The target was a CENP-V/GFA domain-containing protein from a Rhodospirillaceae bacterium.

Target sequence: MTDSRTGRCQCKAVDYEFTGLPRTVHACHCSECQKRSGSAFGLTMVVGKDSFVLNGKLTTYVRVSDSGQRVTAYFCPMCGSPIYGELERFPDIVAIRPGTLDDTSWFKPERHIWTSSAQNWFEFPEGCEGLPKGRW

Starting minibinder sequence: GFEEDLRVLEPVLEEIVTEMMQEEFDYKVILLTITPEEFFALMEREIVRVMRRKGASEGEIEEQLRALRRIKKSLRGNKEAFAEALFELRSRKQ

Predicted structure:
């Protein structure tokens, strides 16, 4: 019953809650995720949209992939914290930025994708699946 | 039968998989963790989207959807069996 998890942006104007375990968690090393995160890689956790409740005002950035899929990033207009994204292809899920979690002690990516684009200094954890490109 | 229906679907399924492979998400795990209803609904939407983009007729699209529905029925909605067939299809093309 008490498996609810919470997160918020840096300035606390936006917060969210979801229940249950993420369906997947991963690190993506592609160049777009590096730019989007402002970091060596991006972290994503996927949860069901039905369990996700958010409070606060967000602004967006919409990208259209080569396949024509709209990908919408939501971030706080006040502090810039990226919060989550929506994928047109998967309307029943949301992709949360796990750095916004209130408690990160349980979070660990299950795999790394696009490792062929990873920054040279990064060492992949032992026992963690690494894939050179997107996963299928 | 199942194998014939999968063969009918193969070209559009290959395109769908190829598009997913170019994205920054772990679609294999996502597909395995969504509900069977969500999975088959997604497959129908993707077939329609890809075929319409390529200019297919409504009759051609309906043929593909009928093949998918026959597979869904023969597998009793078991999305894992269908997903494994898709993974096998991708493997054979290497």
């Amino acid at each position: 019953m008490t498996d609810s998890r919470t997160g918020r942006c840096q300035c606390k104007a936006v917060d969210y809650e979801f229940t249950g375990l993420p369906r997947t968690v991963h690190a993506c090393h592609c160049s777009e995720c590096q730019k989007r995160s402002g970091s060596a890689f991006g972290l994503t956790m996927v949860v069901g949209k039905d369990s996700f409740v958010l409070n606060g005002k967000l602004t967006t950035y919409v990208r259209v992939s080569d396949s024509g899929q709209r990908v919408t990033a939501y971030f706080c207009p006040m502090c810039g914290s990226p919060i989550y994204g929506e994928l047109e292809r998967f309307p029943d899920i949301v992709a949360i930025r796990p750095g916004t979690l209130d408690d990160t002690s349980w979070f660990k990516p299950e795999r790394h994708i696009w490792t062929s684009s990873a920054q040279n200094w990064f060492e992949f954890p032992e026992g963690c699946e690494g894939l050179p490109k997107g996963r299928w | 039968g199942f194998e014939e229906d999968l063969r009918v679907l193969e070209p559009v399924l290959e395109e769908i998989v190829t598009e997913m492979m170019q994205e920054e998400f772990d679609y294999k795990v996502i597909l395995l963790t969504i509900t069977p209803e969500e999975f088959f609904a997604l497959m129908e939407r993707e077939i329609v989207r890809v075929m319409r983009r390529k200019g297919a007729s409504e009759g051609e699209i309906e043929e593909q959807l009928r093949a998918l529905r026959r597979i869904k029925k023969s597998l009793r909605g078991n999305k894992e069996a269908f997903a494994e067939a898709l993974f096998e299809l991708r493997s054979r093309k290497q």

Nothing was measured in the laboratory: all structures and changes in binding were computed predictions.

Predicted affinity after F25G stood above that of the starting design. In a binder loop, F25 had rested against the target's T44 and L87. Glycine gave up that packing and made a backbone hydrogen bond to target W114, replacing one from binder E23, while binder D26 and V29 gained contacts with target H26. Removing the ring probably let the loop settle differently. F25G was carried forward.

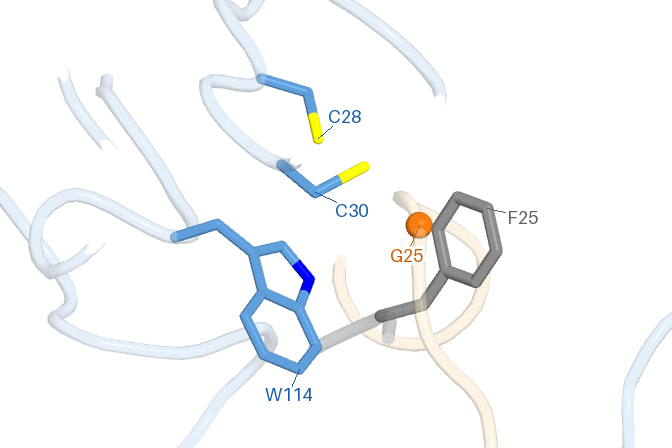
F25G near target C28, C30 and W114, with the old binder laid onto the new pose, the old side chain gray, the new residue orange and target residues blue. Each close-up shows one of several predicted models, with close polar atoms joined by dashes; a bond that most other predictions lack is treated as absent in the text.

I'd call Y27F/E38A a predicted loser against the best design so far. In the binder's second helix, F27 still lay against target F90, but in the third, alanine lost the salt bridge from E38 to target R23. That loss was a plausible cause, although the two substitutions were not separated. Neither was kept.

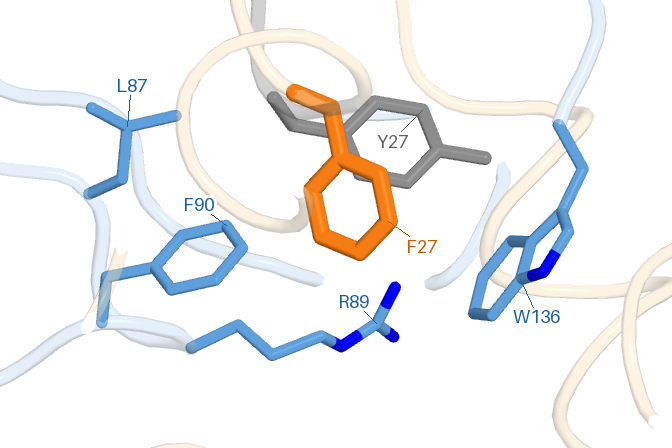
Y27F beside target L87, R89, F90 and W136.

The computed effect of K28V/E46A on binding was a large reduction, and the pair was dropped. Binder K28, in the second helix, had leaned on target G134, R135 and W136, and E46, in the third, had formed a salt bridge with target R89. Alanine could not supply that charge, but the variant could not be placed reliably, leaving its contacts unknown.

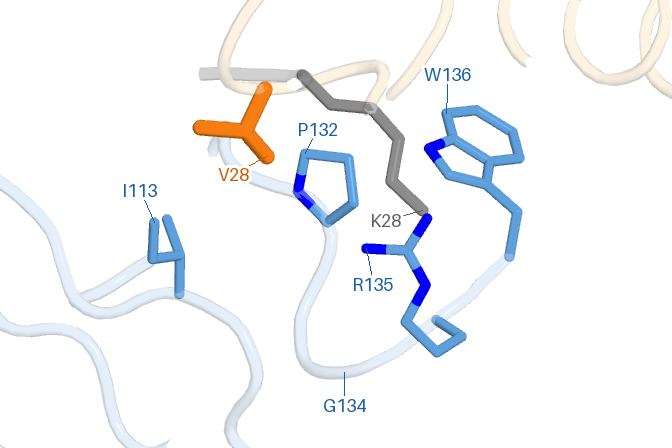
K28V with target I113, P132, G134, R135 and W136.

With K28G/I34L, predicted binding went up. Glycine made no lasting target contact, while leucine, in the loop after the second helix, met target F90 as isoleucine had. Binder E24 gained contacts with target C30 and S31. Removing a positive charge near target R135 may have helped, but neither substitution could be credited alone. Both joined F25G in the best design so far.

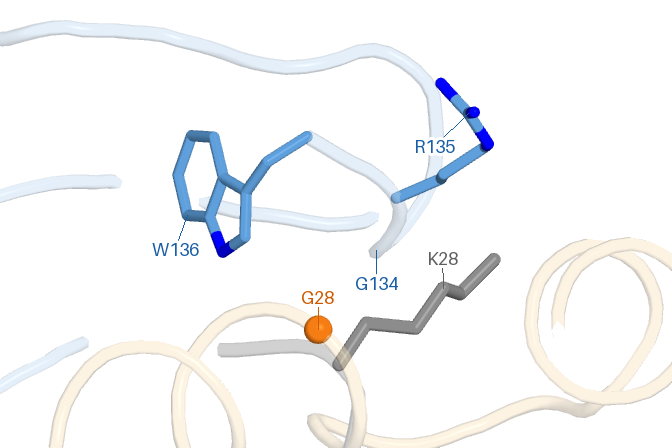
K28G beside target G134, R135 and W136.

When the binder took on E19L/L42K, the result was a modelled loss of binding. Leucine in the first helix lost the contact E19 had with target S67. In the third helix, K42 stayed against target R89 and F90 and added a hydrogen bond to the R89 backbone, but bringing a positive charge near arginine may have offset that gain. The pair was discarded.

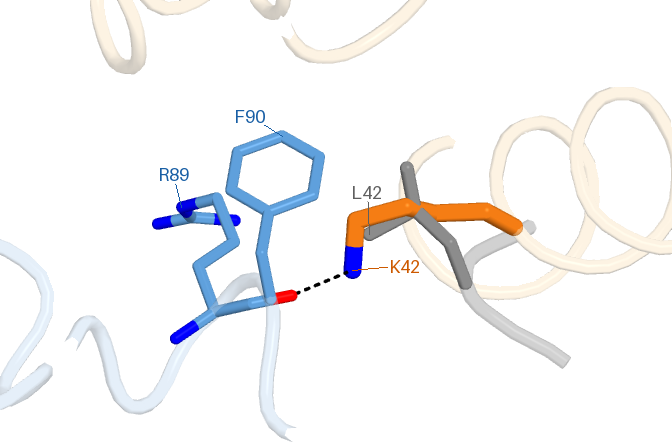
L42K with target R89 and F90.

What E24S/T33N did to predicted binding was essentially nothing, and it was not adopted. Serine lost the loop's contacts with target C30, S31 and W114, but also removed a negative charge near target E32. Binder N33 remained against target R23 and T24 without threonine's backbone hydrogen bond. Lost contacts and relieved repulsion may have cancelled out.

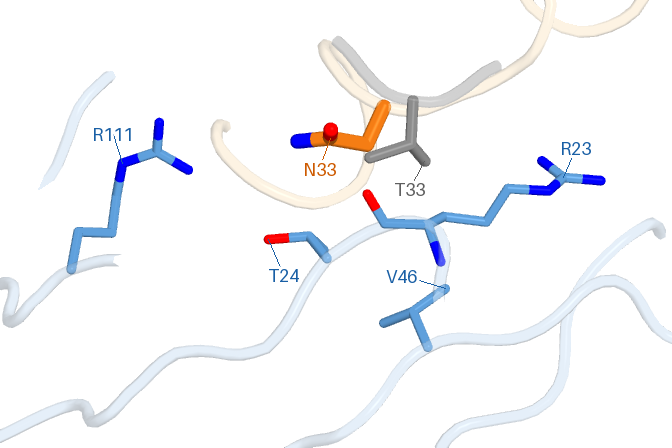
T33N among target R23, T24, V46 and R111.

Predicted affinity after E38H fell far below that of the best design so far. Histidine made a hydrogen bond to target D92, but the salt bridge to target R23 disappeared, as did binder T33's backbone hydrogen bond to that arginine. Glutamate was retained, its pairing with R23 apparently outweighing any repulsion from D92.

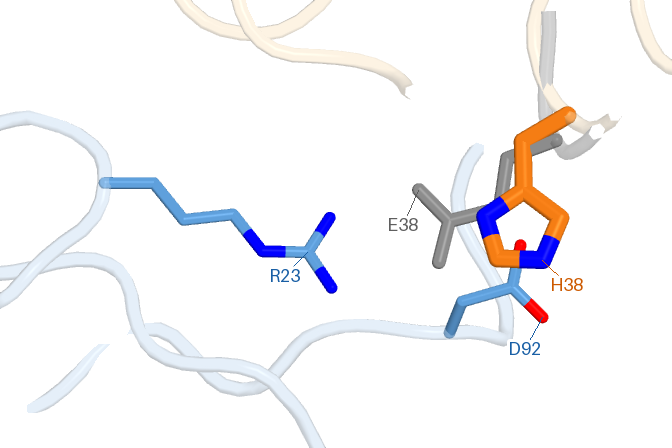
E38H with target R23 and D92.

I'd call E38L a heavy loser for predicted binding. Leucine touched target D92 but, like histidine, lost both the salt bridge and binder T33's hydrogen bond to target R23. A hydrophobic side chain of similar size seemed no replacement for the charge, so E38 stayed.

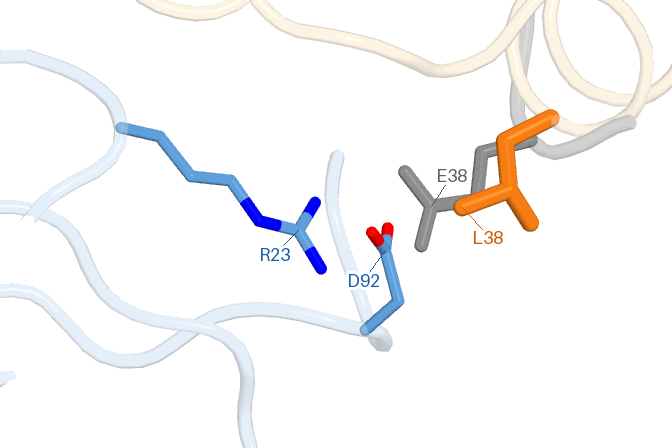
E38L with target R23 and D92.

The modelled effect of L31Y, judged against the best design so far, was neutral. This second-helix leucine had only grazed target F90, whereas tyrosine packed against F90, R135 and W136 and hydrogen bonded to the backbone of the latter two. Meanwhile, binder G25 lost its bond to target W114, and binder D26 traded target H26 for T44 and R97. Changes in the loop may have offset the local gains, and L31 was retained.

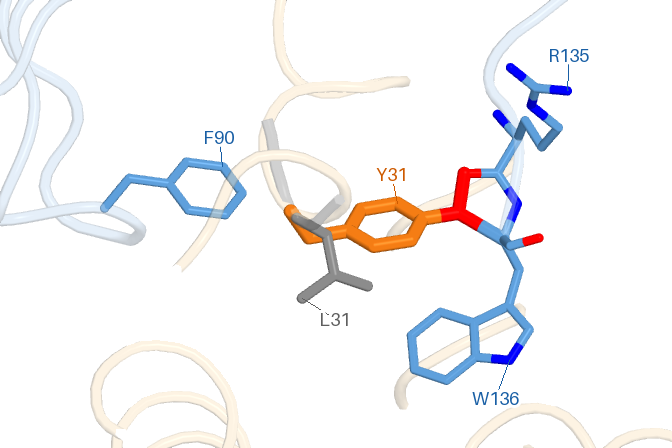
L31Y beside target F90, R135 and W136.

With Y27R/R45Y, computed binding went down. Binder R27 kept contact with target L87 and F90 but sat near the like charges of target R63 and R89. In the third helix, Y45 lost arginine's hydrogen bond to the target R89 backbone and its packing against P91. Either change could have hurt, and neither was kept.

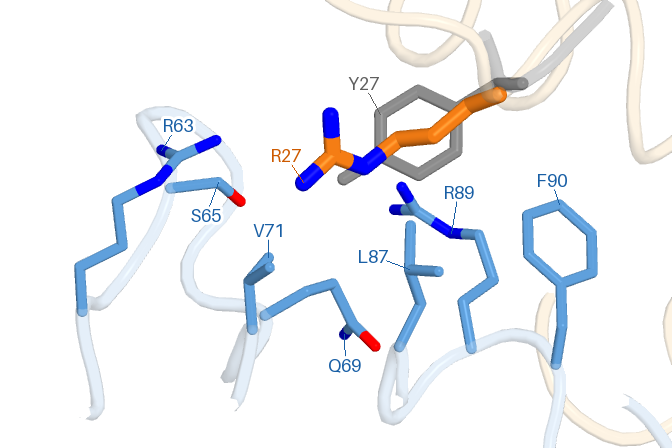
Y27R among target R63, S65, Q69, V71, L87, R89 and F90.

Giving the binder E38Y resulted in a large predicted loss of binding, and it was rejected. No dependable pose emerged to show tyrosine's contacts, but the outcome again fitted a need for negative charge opposite target R23.

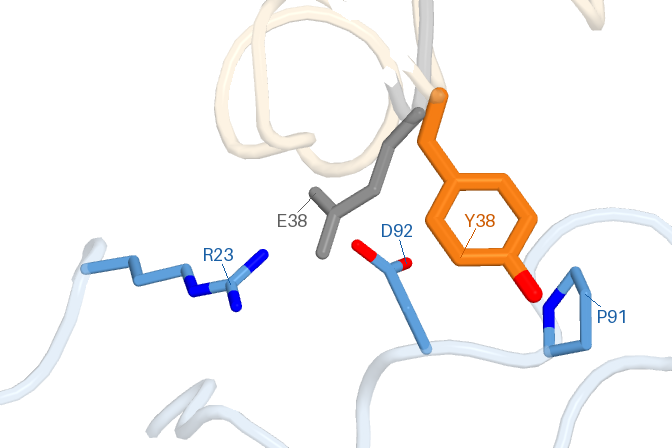
E38Y with target R23, P91 and D92.

What E23Q/E46K did to predicted binding was reduce it sharply. Both binder glutamates had formed salt bridges with target R89, and E23, in the loop, had also hydrogen bonded to target S65 and S67. The new arrangement was too uncertain to interpret, although neutralizing one charge and reversing the other probably suited R89 poorly. Both glutamates stayed.

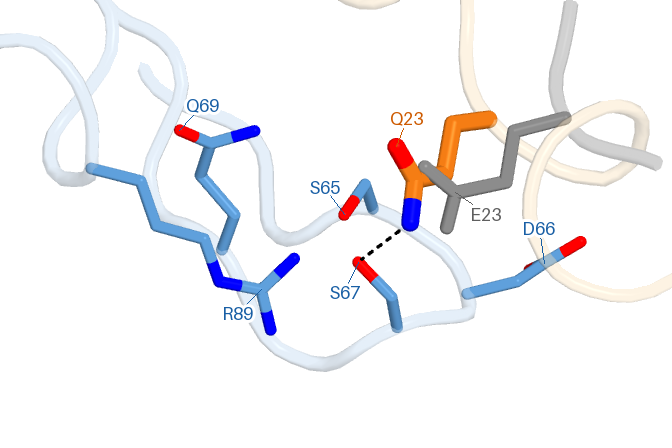
E23Q with target S65, D66, S67, Q69 and R89.

Computed affinity after M21W/E23Y stood below that of the best design so far. In the first helix, tryptophan lay against target W136, whereas methionine had touched R135. Binder Y23 still met target S67 but lacked glutamate's hydrogen bonds and its salt bridge to target R89. Aromatic packing seemed not to repay those polar losses, and the pair was dropped.

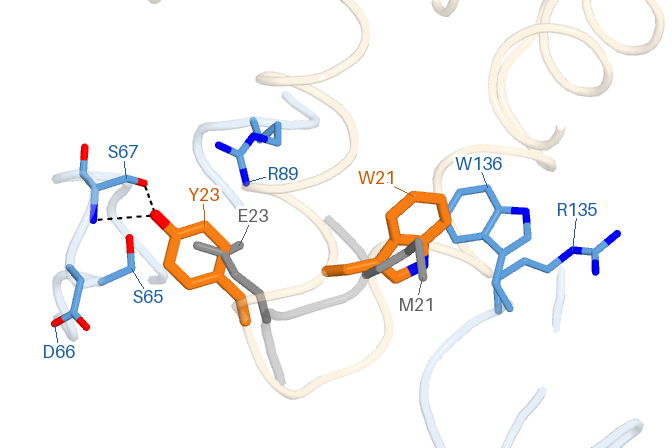
M21W/E23Y with target S65, D66, S67, R89, R135 and W136.

I'd call E24Y/G25Q neutral for predicted binding. Binder Y24 moved to target R36, V71 and L87, while Q25 took over E24's packing against target C30 and W114 and preserved the backbone hydrogen bond to W114. The loop apparently had more than one workable arrangement, so glycine was not indispensable. The pair was not carried forward.

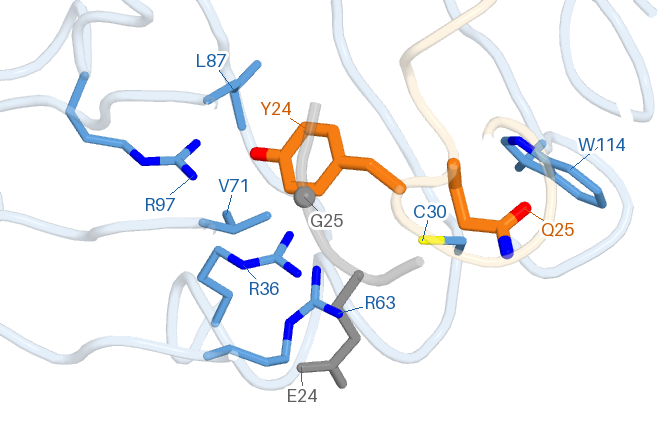
E24Y/G25Q with target C30, R36, R63, V71, L87, R97 and W114, the old binder laid onto the new pose.

The predicted effect of Y27N on binding was an improvement. Tyrosine had rested against target L87, R89 and F90. Asparagine kept the latter two contacts and added a hydrogen bond to R89, while binder E24 gained one to the backbone of target S31. A small, neutral hydrogen bond acceptor probably suited the neighboring arginine. Y27N was added to the best design so far.

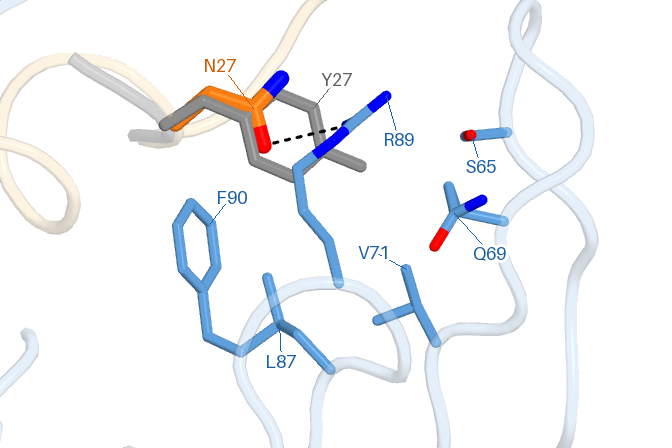
Y27N among target S65, Q69, V71, L87, R89 and F90.

With R90E, modelled binding stayed put. Neither side chain at this position in the binder's fifth helix made a persistent target contact, which likely explained why even a charge reversal mattered so little. It was not kept.

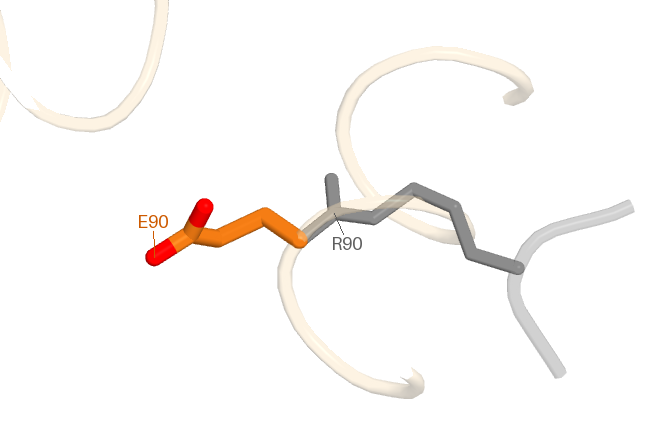
R90E with the old binder laid onto the new pose and no target residue near enough to draw.

When the binder took on Q22S/E46M, the result was a predicted loss of binding. Loop position 22 only brushed the target before and after. Methionine lay against target R89 without the salt bridge, and binder N27 shifted its hydrogen bond from R89 to target Q69. A new salt bridge from binder E19 to R89 apparently did not compensate, and the pair was discarded.

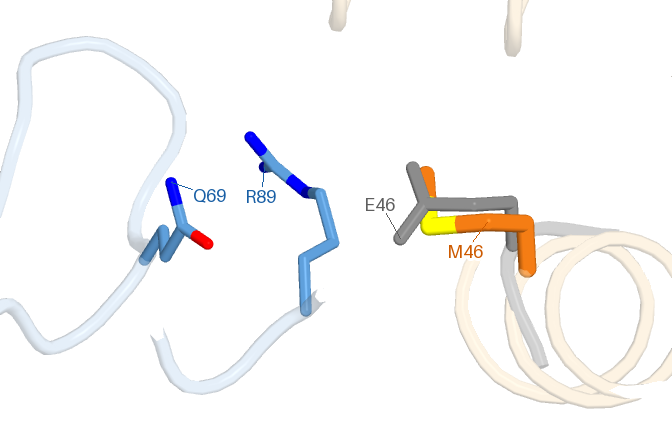
E46M with target Q69 and R89.

The best design overall carried F25G/Y27N/K28G/I34L and was predicted to bind far better than the starting design.

Final sequence: GFEEDLRVLEPVLEEIVTEMMQEEGDNGVILLTLTPEEFFALMEREIVRVMRRKGASEGEIEEQLRALRRIKKSLRGNKEAFAEALFELRSRKQ

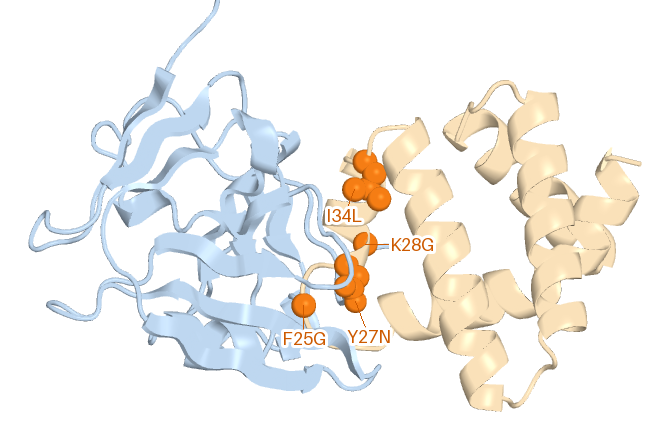
The whole final complex, with the target pale blue, the binder pale orange and the substitutions F25G/Y27N/K28G/I34L as orange spheres.

The predictions favored a binder that met the target's arginines with acidic or neutral polar side chains. The clearest case was binder E38 opposite target R23, where histidine, leucine and tyrosine each caused a large computed loss. Around target R89, they favored asparagine at binder position 27 and glutamates at 23 and 46, although the evidence for those glutamates came only from paired substitutions. Beside these polar contacts, hydrophobic binder residues I30, L34 and L42 covered target F90 in the final model.

At binder position 25, the predictions preferred glycine, with its backbone bonded to target W114, over phenylalanine, and tolerated glutamine alongside Y24. They also favored glycine at 28 together with leucine at 34, while extra contacts at 31 and a charge reversal at 90 brought no advantage. The designs to avoid, on these predictions, were those that removed the binder's salt bridges to target R23 or R89, or placed new positive charge near R89.